Reading the interface between a minibinder and a macro domain

The binder covers a surface of glycine-rich loops and an adjoining helix on its target, a macro domain-containing protein from Actinomycetota. Because glycine has no side chain, such loops offer a partner plenty of exposed backbone.

Target sequence: MLYVVQGSVVEQHADAIVNAANHTLLGGGGVDGAIHRAAGPALLKECRTLGGCRTGEAKATGAYGIRQARHVIHTVGPVYSARRADECRRELESCYRSSCELALELGDASIAFPAISCGVYGYPLEEGLTVALEVLASYAPRFQRVVLALFKSGEYAVARDVAAGLYPVWEGPEGLVVQA

The 63-residue starting minibinder: SREERRRRELRYIARQIENMKELLEDSKEFYEEGYMSPESYREDRRFLRSRLRELRRAYRALQ

Structure prediction before any mutation:
């Protein structure tokens, strides 16, 4: 099942929690900072051993202080530029795809995502959420639970509207259910 | 109307400016708490300040 929820990705109950990271993997603001704070300093220590991550790729670590998760999956989204919009779309698709494939390889039954690149990296929110929902809908049959988490109410409202435009949706006890 | 479109665009740009300022504060806090490297903070700050300058220029041009 694919769900859209209002809340922090850090607090979702999923085997894999996806981090919107930068290429260094050494911390950031927004979602990245929230994940590092919740996991504790051991996460940054492991991240130092990974040697960074290329745009569109993903790397996994332990979840440490994020007790409900087994892994954090760090993925690096594009820095958006209208000049490179097609390339940015492909890179963003690759973030969602690579994270799902890595979670499946690790034996994770569930995965939770933020809206990758839609914060500091400037991906237009409606367009970025469309990419997220289309890719995650294609992976939903391979997981018990896939979550797209939007922290701010305005972001959640856009995600709900985009999802309803693409798929049947209804409210359930676990959030907005998206029937792909 | 043209005035309604201008007002909507100004409000949108103002919200984006506030979002970037919030992200700058957030980034500084995480860095000071030890949750990001000096290199990562320097890059994040440089990027956010550049975005903020672009947005401020756009706001002034439409005002």
């Amino acid at each position: 099942m694919l769900y859209v929820v209002q809340g922090s990705v850090v607090e979702q109950h999923a085997d894999a929690i996806v981090n919107a990271a930068n290429h260094t993997l050494l911390g950031g603001g927004g979602v990245d900072g929230a994940i590092h704070r919740a996991a504790g300093p051991a996460l940054l220590k492991e991240c130092r051993t990974l040697g960074g991550c290329r745009t569109g790729e993903a790397k996994a670590t332990g979840a440490y202080g994020i007790r409900q998760a087994r892994h954090v999956i760090h993925t690096v989204g594009p820095v958006y530029s209208a000049r490179r919009a097609d390339e940015c779309r492909r890179e963003l698709e690759s973030c969602y795809r690579s994270s799902c494939e890595l979670a499946l390889e690790l034996g994770d039954a569930s995965i939770a995502f933020p809206a990758i690149s839609c914060g500091v990296y400037g991906y237009p929110l409606e367009e970025g959420l469309t990419v997220a929902l289309e890719v995650l809908a294609s992976y939903a049959p391979r997981f018990q639970r896939v979550v797209l988490a939007l922290f701010k109410s305005g972001e959640y409202a856009v995600a709900r509207d985009v999802a309803a435009g693409l798929y049947p949706v209804w409210e359930g006890p676990e959030g907005l259910v998206v029937q792909a | 109307s043209r005035e309604e479109r201008r007002r909507r665009e100004l409000r949108y740009i103002a919200r984006q400016i506030e979002n970037m300022k919030e992200l700058l504060e957030d980034s500084k806090e995480f860095y000071e708490e030890g949750y990001m490297s000096p290199e990562s903070y320097r890059e994040d700050r440089r990027f956010l300040r550049s975005r903020l300058r672009e947005l401020r220029r756009a706001y002034r041009a439409l005002q």

The binder meets the target with two helices and their connecting loop. Each trial ranks a variant against the parent sequence, the best design up to that point. All structures and changes in binding are computed, and none is measured.

Trial 1, M to V at position 36, leaves predicted binding about the same. In the binder's loop, the shorter valine rests against target G27 and G28 just as methionine does. The parent sequence keeps M36.

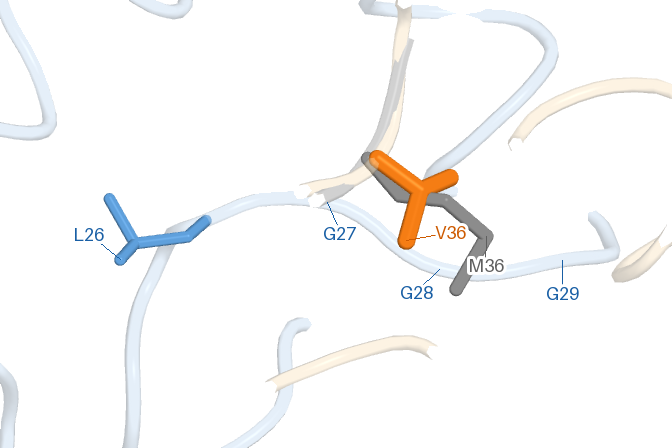
M to V at position 36 near target G27 and G28, with the old side chain gray, the new one orange and target residues blue. Here and below, any dashes link polar atoms that lie close in one sampled model; the text counts only contacts that most of the models share.

In trial 2, N to L at position 19, predicted affinity falls. This first-helix asparagine only grazes target K152, yet the leucine variant cannot be placed reliably on the target. So slight a contact does not explain the loss.

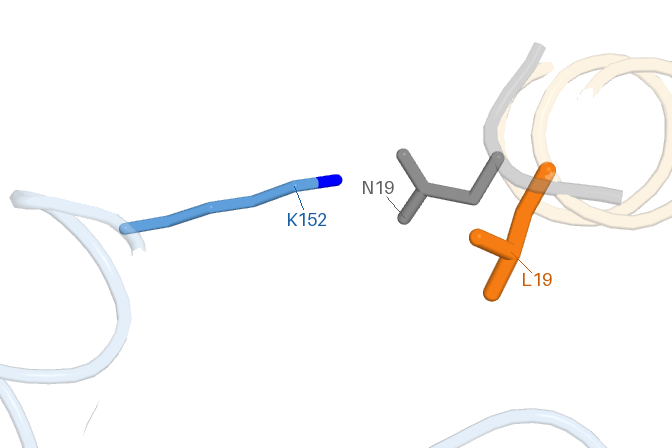
N to L at position 19, beside target K152.

Trial 3 combines F to Q at position 30 with S to T at position 40, giving a poorer predicted binder. From the first helix, F30 lies against target G29, G33, A34 and R37. From the second, S40 hydrogen-bonds to target T24 and the G27 backbone. The variant's placement is uncertain, and either substitution could be responsible.

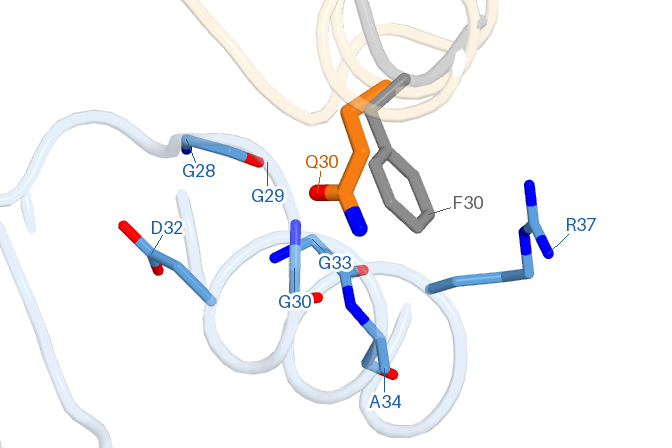
F to Q at position 30, overlaid on the parent's pose, near target G29, G33, A34 and R37.

With D to I at position 44, trial 4 shows essentially unchanged predicted affinity. The second-helix aspartate brushes target G29 and V120, whereas isoleucine settles against G28. Elsewhere, binder E22 loses its salt bridge to target K152. The substitution is not kept.

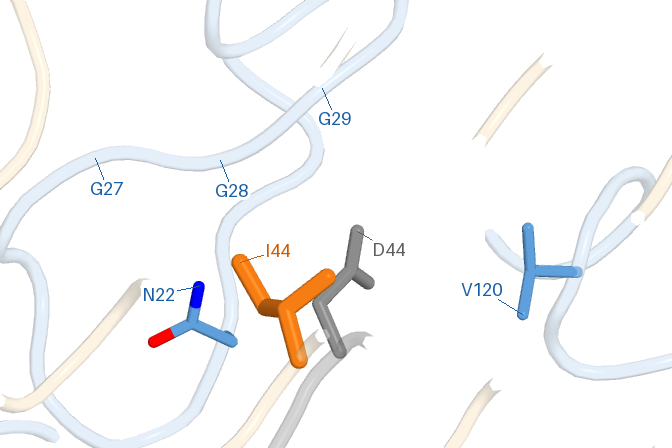
D to I at position 44, with target G28, G29 and V120.

Trial 5 makes E to N at position 39 and L to F at position 48, and the modelled interface deteriorates. In the parent's second helix, E39 scarcely reaches target T24, while L48 contacts target V120. A rigid ring may fit poorly there, but the variant has no dependable pose and the two effects cannot be separated.

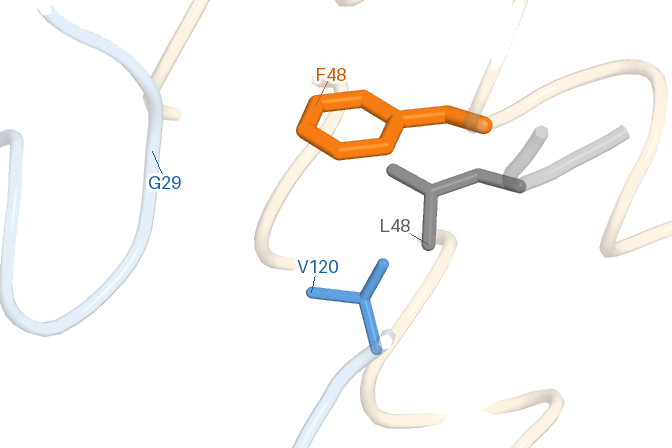
L to F at position 48, near target G29 and V120.

Trial 6, F to M at position 30 plus E to P at position 39, is expected to give a weaker binder. No clear binding arrangement emerges. Methionine removes the flat ring lying against the target helix, while proline constrains the binder's backbone near target T24; either might matter.

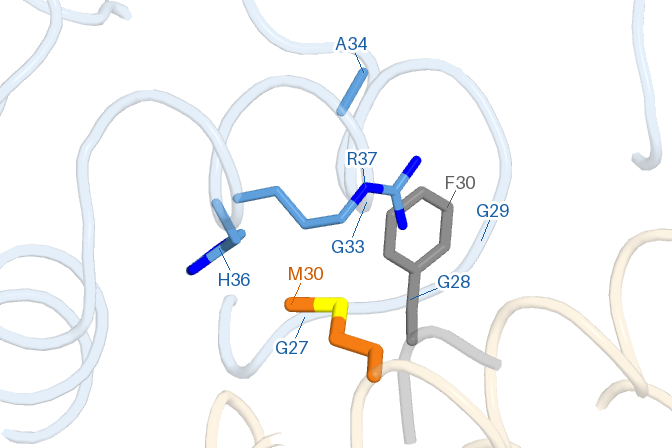
F to M at position 30, facing target G29, G33, A34 and R37.

Trial 7 pairs E to D at position 22 with Y to F at position 35, and predicted binding holds steady. The shorter acid on the first helix loses the salt bridge to target K152. In the binder's loop, phenylalanine retains contact with target H36 and R37 and adds G40, suggesting that the tyrosine hydroxyl is dispensable. The starting design remains the parent sequence.

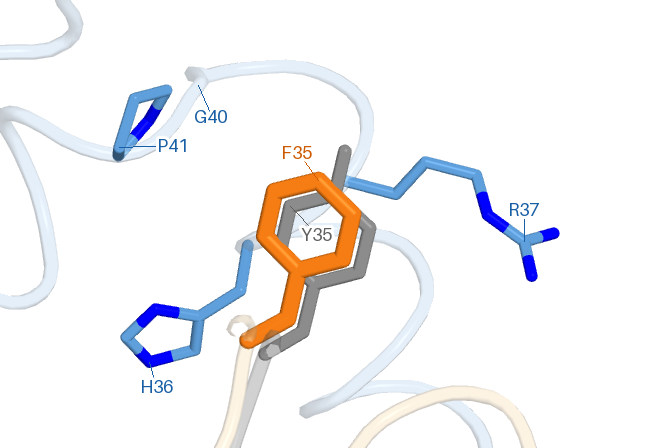
Y to F at position 35, beside target H36, R37 and G40.

In trial 8, L to E at position 23, predicted affinity rises sharply. Leucine on the first helix contacts target V120; glutamate keeps that contact and also reaches G29. A carboxylate can accept hydrogen bonds from backbone NH groups, which plausibly suits this glycine-rich loop. E23 enters the parent sequence.

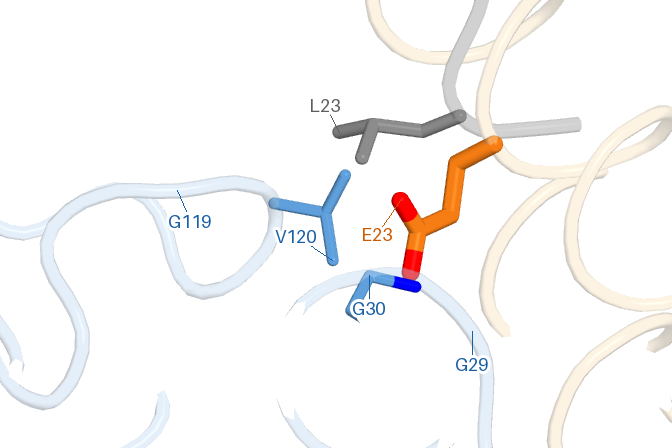
L to E at position 23, with target G29, G30, G119 and V120.

Trial 9 makes Y to Q at position 35 and R to Y at position 51, producing a far poorer predicted binder. Binder Y35 lies along target H36, R37 and G40, while R51, on the second helix, only skims target V120. Without a trustworthy pose for the variant, the contacts cannot say which substitution does the damage.

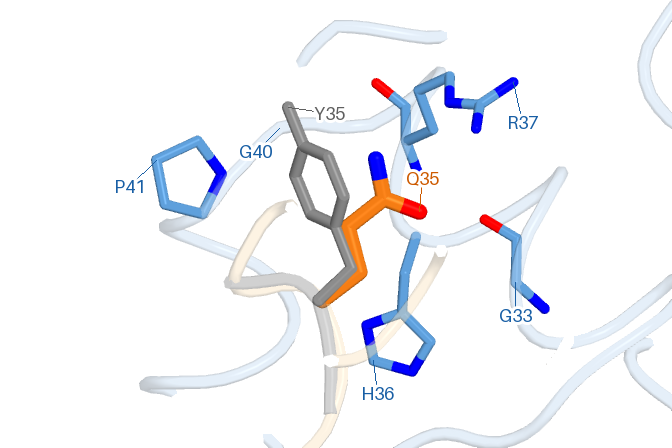
Y to Q at position 35, overlaid on the parent's pose, near target H36, R37 and G40.

Trial 10, M to T at position 36, has no appreciable effect on predicted binding. Threonine keeps the contact with target G27 and gives up G28, apparently at little cost. M36 stays.

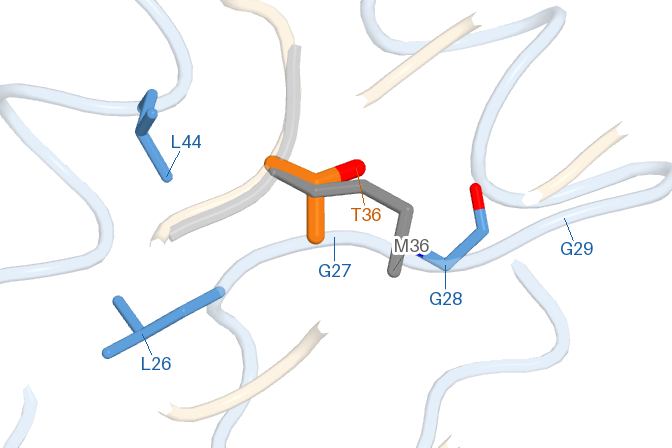
M to T at position 36, next to target G27 and G28.

With F to L at position 30 and E to W at position 39, trial 11 reduces predicted binding. Leucine holds target G33 and R37 but loses G29 and A34. Tryptophan rests on target H23, T24 and L26, where glutamate made little contact, and binder D26 gains a salt bridge to target R37. Losing the F30 ring may outweigh these additions, although neither substitution is tested alone.

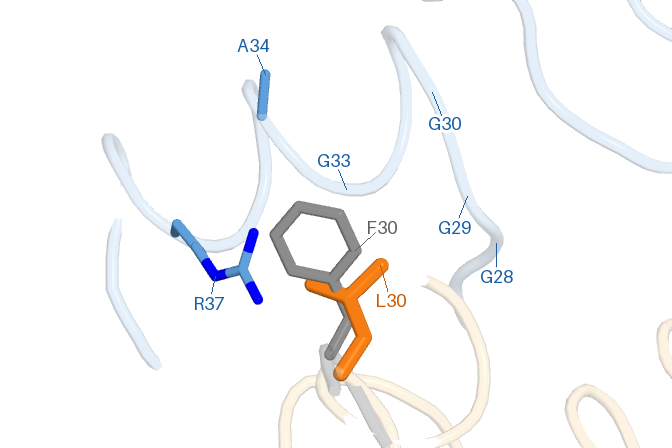
F to L at position 30, near target G29, G33, A34 and R37.

Trial 12 combines M to V at position 36 with S to A at position 37, and the modelled interface improves. Both loop positions keep their contacts: valine with target G27 and G28, alanine with target L26, including a hydrogen bond between backbones. Binder E39 now packs against target L26, and binder S40 against target T24, so the loop may sit more snugly. Valine alone is neutral in trial 1, on an earlier parent, which hints at alanine or the combination. Both are carried forward.

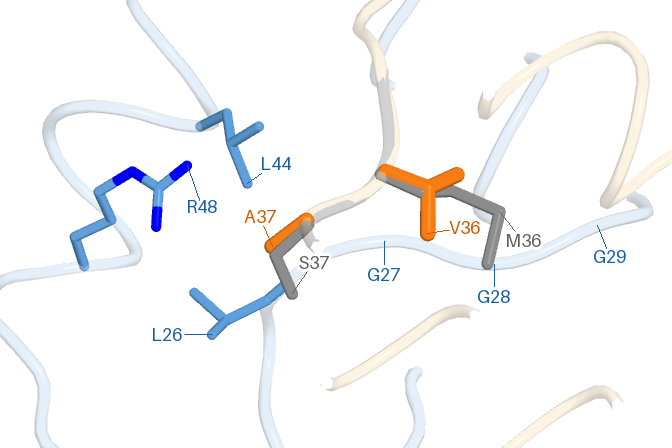
M to V at position 36 and S to A at position 37, along target L26, G27 and G28.

In trial 13, Y to T at position 35, predicted affinity stays about level. Threonine retains target H36 and R37 and trades G40 for G33, so an aromatic ring seems unnecessary here. The parent sequence keeps Y35.

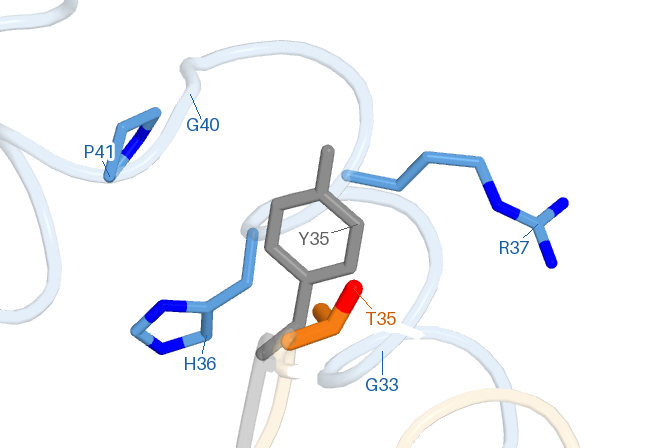
Y to T at position 35, with target G33, H36, R37 and G40.

Trial 14, F to W at position 47, is expected to give a stronger binder. On the second helix, phenylalanine contacts target V79 and Y121, and the larger indole also covers V120. The first helix gains too: binder Y12 meets target G122, binder N19 meets target G119, and binder Q16 hydrogen-bonds to the backbone of that same G119. Fuller coverage of the hydrophobic patch may help seat both helices. W47 joins the parent sequence.

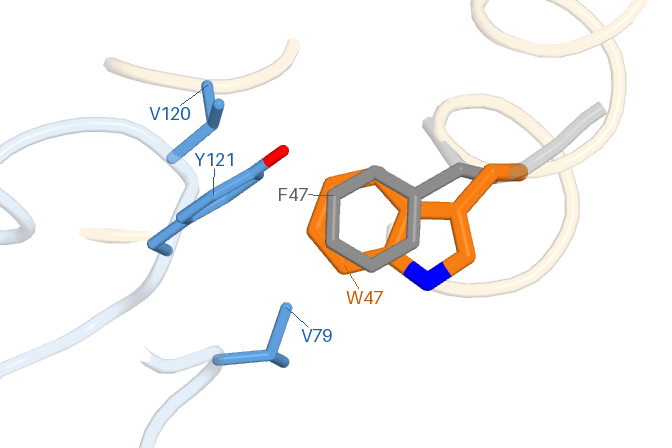
F to W at position 47, beside target V79, V120 and Y121.

Trial 15 makes R to M at position 15, with little change in predicted binding. This first-helix arginine hydrogen-bonds to the backbone of target C118, whereas methionine finds no lasting contact. Binder Q16 and N19 also lose their hold on target G119, suggesting that these interactions contribute little. R15 stays.

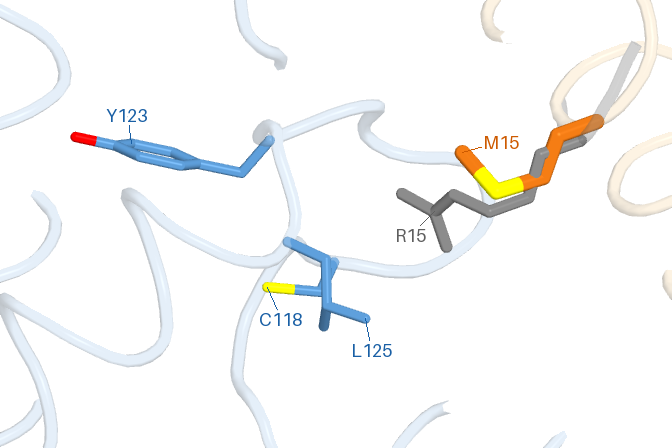
R to M at position 15, near target C118, Y123 and L125.

In trial 16, F to K at position 30, predicted affinity falls steeply. Lysine still touches target G33 and R37 but loses G29 and A34, and it brings a positive charge close to that arginine. Lost packing and repulsion are the likely causes. Elsewhere, binder D26 gains a hydrogen bond to the target G30 backbone, and binder N19 leaves target G119.

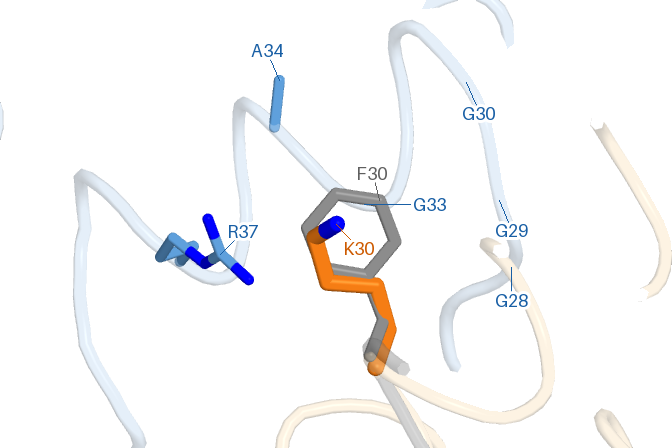
F to K at position 30, with target G29, G33, A34 and R37.

Trial 17 pairs S to F at position 40 with E to D at position 43, and predicted binding is about unchanged. On the second helix, phenylalanine replaces serine's hydrogen bonds to target N22, T24 and G27 with packing, while the shorter aspartate loses target H23. Binder D44 loses its hydrogen bond to target N22, and binder Y35 gains contact with target P41. New packing may offset the lost hydrogen bonds. Neither substitution is kept.

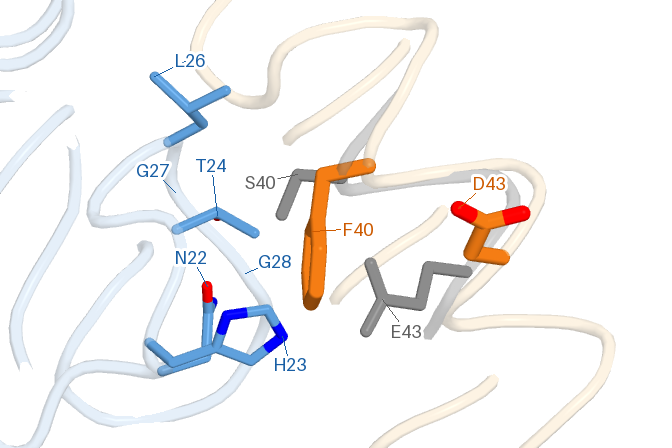
S to F at position 40 and E to D at position 43, near target N22, H23, T24 and G27.

The best design comes from trial 14 and carries E23, V36, A37 and W47. It is a far better predicted binder than the start, with a confidently modelled interface.

Final sequence: SREERRRRELRYIARQIENMKEELEDSKEFYEEGYVAPESYREDRRWLRSRLRELRRAYRALQ

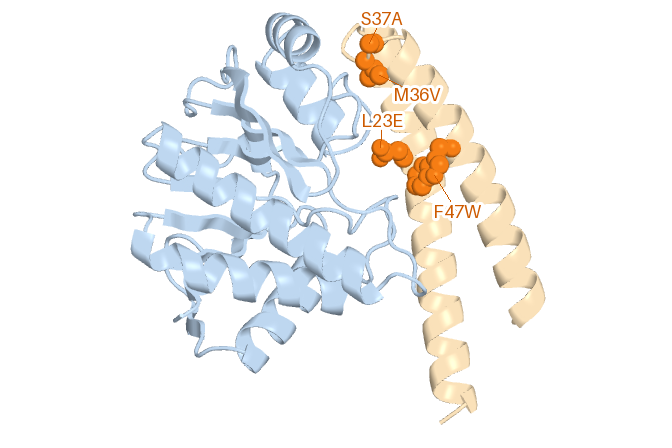
The final complex, with the target pale blue, the binder pale orange and side chains that differ from the start as orange spheres.

The predictions favor a binder anchored at positions 23, 30 and 47. Glutamate at 23 spans target G29 and V120 and, in the final model, hydrogen-bonds to the G29 backbone. Phenylalanine at 30 covers target G29, G33, A34 and R37; every variant replacing it fares worse, though only lysine is tested alone. Tryptophan at 47 supplies a broad ring for target V79, V120 and Y121. In the binder's loop, the compact V36 and A37 pair is favored against target L26 to G28, while position 35 accepts phenylalanine or threonine.

The predictions argue against a positive charge at binder position 30 and against leucine at 19. They also disfavor the binder pairings N39 with F48 and Q35 with Y51, without showing which member of each pair is responsible.